The target is MJ0448, an uncharacterized protein from Methanocaldococcus jannaschii. The site under review is a stretch of loops and neighbouring helices that mixes charged, polar and hydrophobic side chains.

Target sequence: MIKILVDNTAYKKFFAQHGFSALIEINNKRILFDAGQNSITLRENLRLFNEKEGFDYIVLSHGHYDHCDGLKYVIENDLINGKVIAHKDAFLDKYAGNRYIGIDEEIKEYLLKKADLEIIEEPYKIDKDIIVSGYVPREYEYEMEEFQCIKDGKRVKDEVNDDMFLIAKGILITGCSHSGIINVVEYGKKLSEIKGVLGGFHLVGVSDNYLNRIVDYFKSQDFWIMPMHCTGFKALTKLSQLNNFVYGHVGKIIGI

Starting binder, a 120-residue nanobody: QVQLVESGGGMVQPGGSLRLSCAASGFTFSDYAMSWVRRAPGKGPEWVSTISYSGGSTSYADSVKGRFTISRDNAKNTLYLQMNSLKPEDTALYYCARDEIYFEGYFDYWGQGTQVTVSS

Residues are numbered sequentially along each chain, not by an antibody scheme. All structures and binding outcomes here are computed predictions, not measurements.

## Candidate 1: CDR2 and CDR3

For S59→E + F103→Q, the predicted call is no change in binding. Adding an acid to CDR2 and replacing a CDR3 ring with an amide leaves the nanobody as it starts, without a reliable placement on the target. The starting design remains the running best.

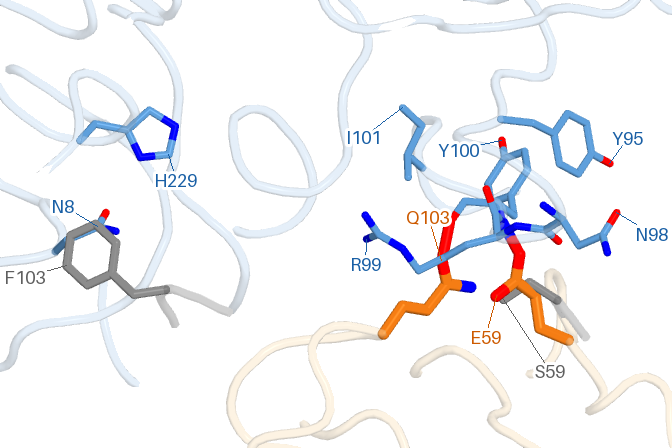
S59→E + F103→Q with target Y95, N98, R99 and Y100, showing old side chains in gray, new ones in orange and target residues in blue. In every panel, a dashed line is a polar contact in that particular model; the text counts only contacts that most of the models share.

## Candidate 2: CDR1 and CDR3

With S30→D + A33→R + Y102→W, the running best is expected to be matched as a binder, both faring poorly. Two new charges in CDR1 and a larger ring in CDR3 yield no credible complex, so they are not kept.

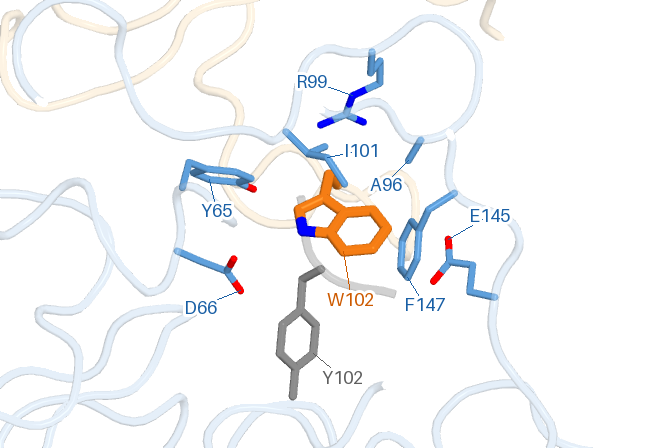
Y102→W with target Y65, R99, E145 and F147, the old binder overlaid on the new pose.

## Candidate 3: CDR2 and CDR3

The modelled grip of the S59→T + G105→S + Y106→G variant is no tighter or looser than before. Shifting a glycine and removing a ring may alter how CDR3 bends, but there is still no dependable interface to interpret. The starting design stays.

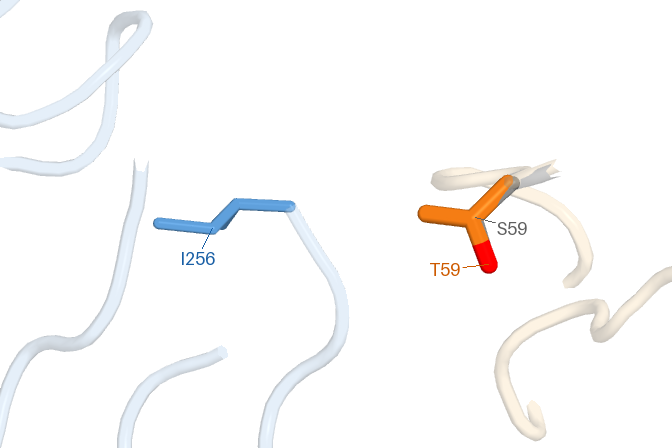
S59→T with target I256, the old binder overlaid on the new pose.

## Candidate 4: CDR1 and CDR3

For this binder, A33→K + G105→S + Y106→G is predicted to be binding-neutral. The same CDR3 pair, now joined by a positive charge in CDR1, again leaves the placement uncertain. Nothing carries forward.

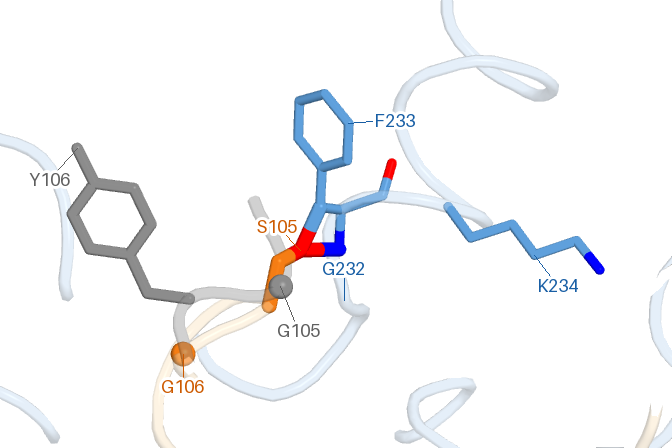
G105→S + Y106→G with target G232, F233 and K234, the old binder overlaid on the new pose.

## Candidate 5: all three CDRs

Under S30→D + A33→R + Y53→W + Y102→W, computed target engagement is greatly improved, making this the running best.

A defined interface appears. Binder W53 lies against target D69, K72, D104, E106 and I107. Binder D30 forms a salt bridge and a backbone hydrogen bond with target K72. Binder R33 rests on target Y65 and hydrogen-bonds to the target Y100 backbone, despite the like charge of nearby target R99. Binder W102 leans on that arginine.

Only Y53→W separates this design from candidate 2, so it makes the difference in this background. The broader indole plausibly covers the isoleucine and the carbon stems of the charged residues better than tyrosine does. Whether it would suffice alone is untested.

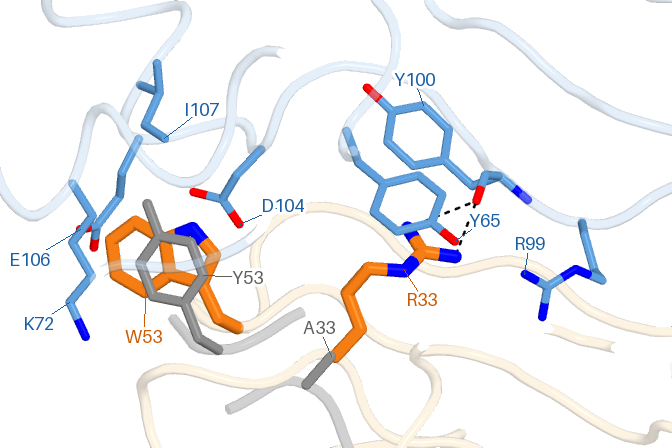
Y53→W + A33→R with target Y65, K72, R99, Y100, D104, E106 and I107.

## Candidate 6: all three CDRs

For D31→E + Y32→R + W53→Y + W102→Q, the predicted call is sharply reduced binding, and the running best stands.

The nanobody no longer docks reliably. Losing W53 is a likely cause, given candidates 2 and 5. However, the mutations also remove the binder ring that meets target R99, lengthen an acid that pairs with target K72, and put a charge where binder Y32 grazes target I40. Any of these could contribute.

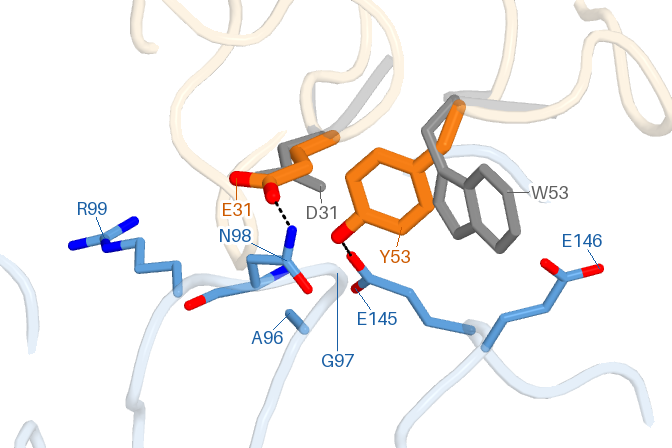
W53→Y + D31→E with target N98, R99, E145 and E146, the old binder overlaid on the new pose.

## Candidate 7: framework and CDR3

With K65→E + I101→T + F103→Y + G105→S + Y106→G, the running best is predicted to be outperformed. All five mutations carry forward.

Binder T101 keeps isoleucine's packing against target H18, adds a hydrogen bond to it, and makes a backbone hydrogen bond with target R99. Binder Y103 hydrogen-bonds to target H18 and contacts target V204, whereas phenylalanine has no lasting partner. Hydroxyl groups suit histidine, which can donate or accept a hydrogen bond.

In the framework, K65→E removes a positive charge near target R155. Binder D31 and E100 also gain hydrogen bonds to the backbones of target I40 and H18, respectively. Binder positions 105 and 106 make no persistent contact before or after. No single mutation can be credited.

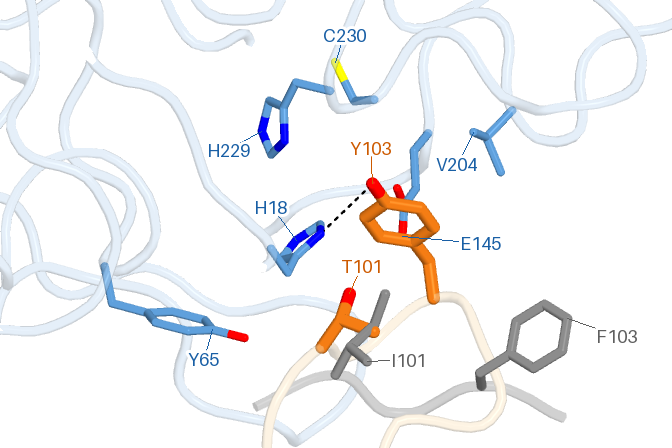
I101→T + F103→Y with target H18, Y65, E145 and V204.

## Candidate 8: CDR1, framework and CDR3

The modelled grip of the D30→S + E65→K + G106→Y variant is much looser than before, so it is set aside.

Binder S30 hydrogen-bonds to target K72 but cannot supply the salt bridge, and binder K65 again sits near target R155. Both changes plausibly worsen the charge match. The hydrogen bonds just gained by binder D31 and E100 also disappear. Binder Y106 has no stable target partner, though replacing glycine could reshape the loop.

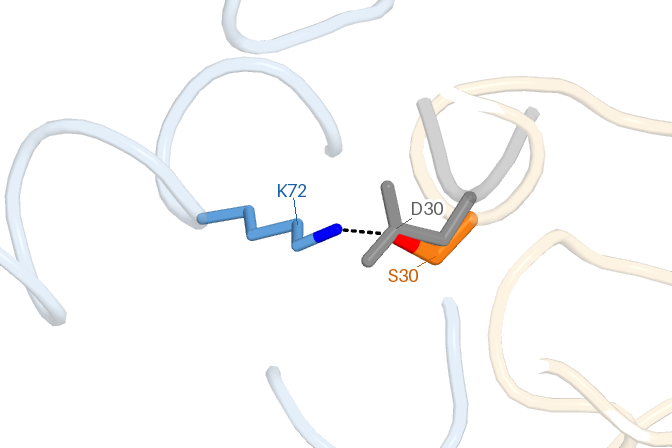
D30→S with target K72.

## Candidate 9: all three CDRs

For this binder, T28→E + T50→V + F107→Y is predicted to help binding, and it becomes the running best.

Where binder T28 only grazes target I40, the longer, charged E28 reaches target R43 in a salt bridge. Binder positions 50 and 107 remain marginal contacts near target R99. CDR2 also adjusts: S52 meets target D104, while S59 trades target R99 for packing against target Y95 and a hydrogen bond to the target N98 backbone. The gain could come from the new charge pair, this adjustment or both.

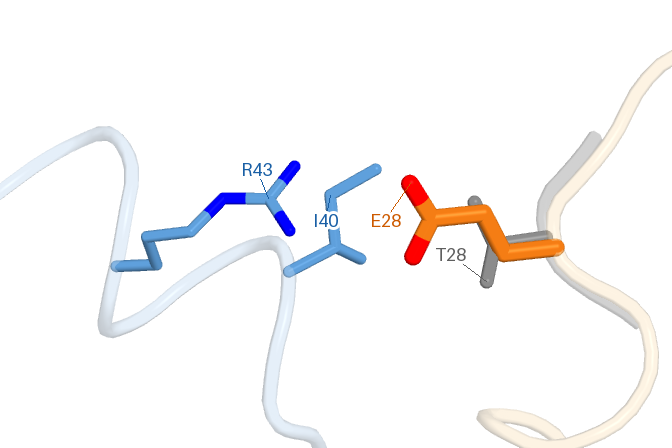
T28→E with target I40 and R43.

## Candidate 10: CDR2, framework and CDR3

For T58→F + E65→Y + Y103→H + Y107→F, the predicted call is enhanced binding. The whole set is kept.

The contacts do not readily explain this. Binder H103 gives up tyrosine's packing against target H18 and V204, and only brushes target R99 and E145. The other mutated positions have little or no contact before or after. Binder D31 gains a hydrogen bond to target S39, while binder Y60 loses one to target N98.

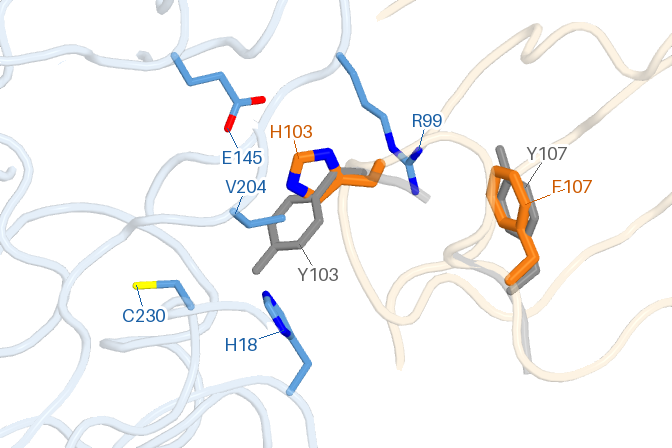
Y103→H + Y107→F with target H18, R99, E145 and V204.

## Candidate 11: CDR2, framework and CDR3

Against F58→W + Y65→E + R98→K, the running best is expected to remain by far the better binder.

The variant has no trustworthy placement, although none of the replaced residues does more than graze the target. Glutamate at binder position 65 is tolerated in earlier designs, which points toward W58 or K98. Binder R98 may support CDR3 from its base, or tryptophan may be too bulky at 58; neither idea is tested alone.

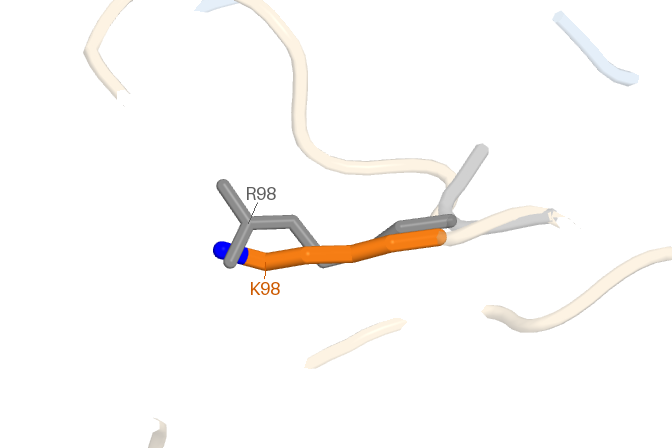
R98→K, the old binder overlaid on the new pose, with no target residue near enough to draw.

## Candidate 12: CDR3

The modelled grip of the T101→S + S105→H variant is about as tight as before, and the running best is unchanged.

Binder S101 retains the packing against target H18 and the backbone bond with target R99, but drops the hydrogen bond to H18. Binder H105, like serine, finds no regular partner. Binder E100 gains a hydrogen bond to target Q17 as binder D31 loses contacts with target N38 and S39, so the changes may offset one another.

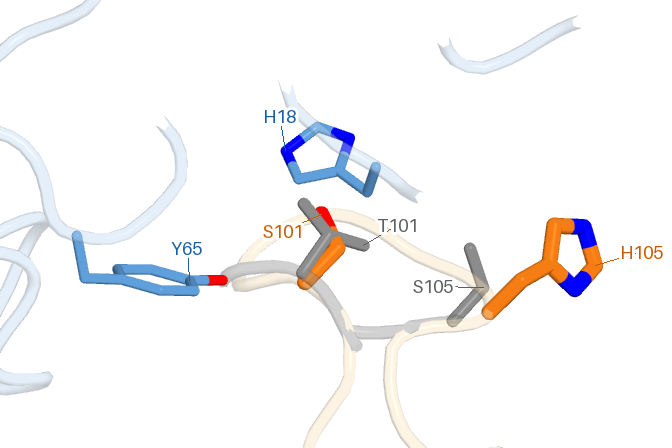
T101→S + S105→H with target H18 and Y65.

## Candidate 13: CDR1 and framework

For this binder, E28→Y + Y65→E is predicted to help binding slightly. Both mutations enter the running best.

Binder Y28 keeps contact with target I40 but forfeits the salt bridge to target R43, which therefore seems dispensable. Binder D31 and Y32 now also press against I40, and binder Y60 regains its backbone hydrogen bond with target N98. Fuller cover of the hydrophobic isoleucine may explain the small gain, although binder E65, without a lasting contact, could contribute indirectly.

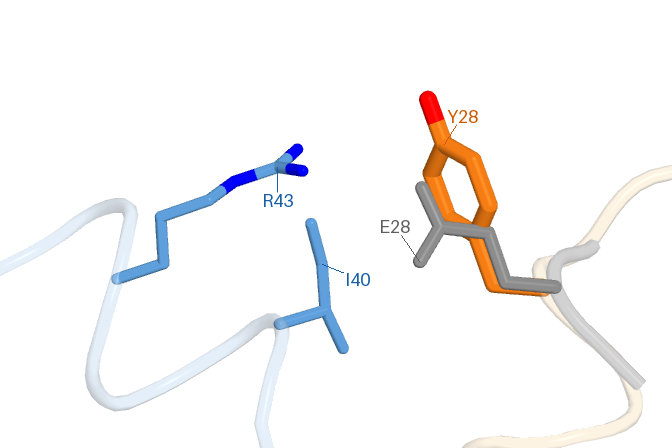
E28→Y with target I40 and R43.

## Candidate 14: CDR1 and CDR2

Under Y32→H + F58→Y, computed target engagement is comparable to the running best, and neither mutation is kept.

The smaller binder H32 leaves target I40 and only skims target N38. Binder D31 exchanges its packing against I40 for a hydrogen bond to the target S39 backbone, which may compensate. Either ring at binder position 58 merely brushes target Y100.

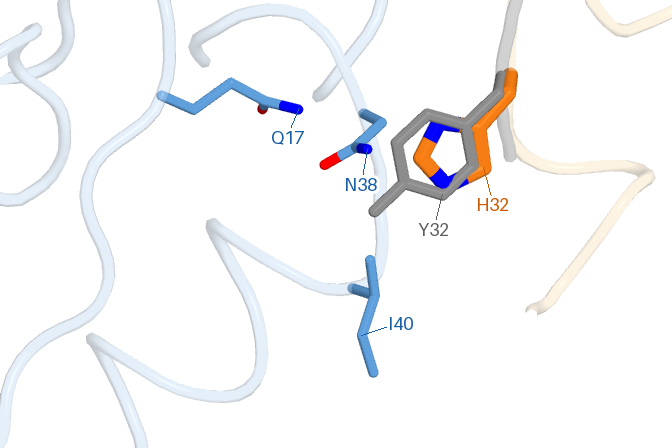
Y32→H with target Q17, N38 and I40.

## What the predictions favor

The best design overall is candidate 13, with a confidently modelled interface and far better predicted binding than the start.

Final sequence: QVQLVESGGGMVQPGGSLRLSCAASGFYFDDYRMSWVRRAPGKGPEWVSVISWSGGSFSYADSVEGRFTISRDNAKNTLYLQMNSLKPEDTALYYCARDETWHESGFDYWGQGTQVTVSS

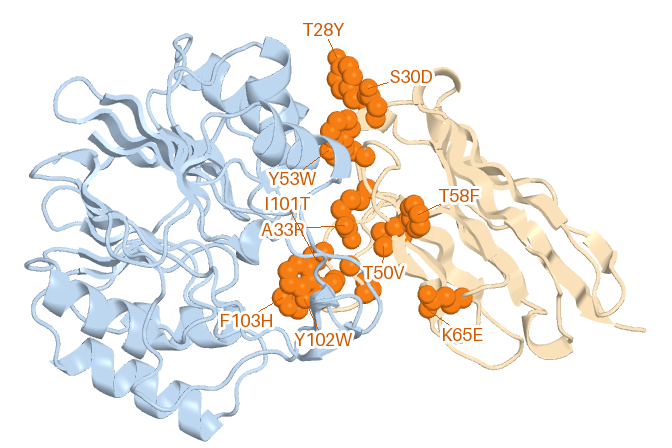
The final complex, with the target in pale blue, the binder in pale orange and side chains that differ from the start as orange spheres.

The predictions most clearly favor tryptophan at binder position 53, spread across the target surface around K72 and I107. They also favor acids at binder 30 and 31 for target K72, arginine at 33 for target Y65 and the Y100 backbone, and a small hydroxyl side chain at 101 beside target H18. Binder W102 ends up among target Y65, R99, I101, E145 and F147, suggesting a place for a large aromatic. These further preferences rest on grouped mutations and modelled contacts.

Around this core, binder Y28 and Y32 cover target I40, though both positions tolerate alternatives. Unmutated residues supply polar contacts worth preserving: binder S52 and S54 with target D104, binder D99 with target R99, and binder E100 with target H18.

The predictions argue against returning binder 53 to tyrosine, against losing the acid at 30 while restoring K65 and Y106, and against the set containing F58→W + R98→K. A binder residue with little target contact is not necessarily safe to change.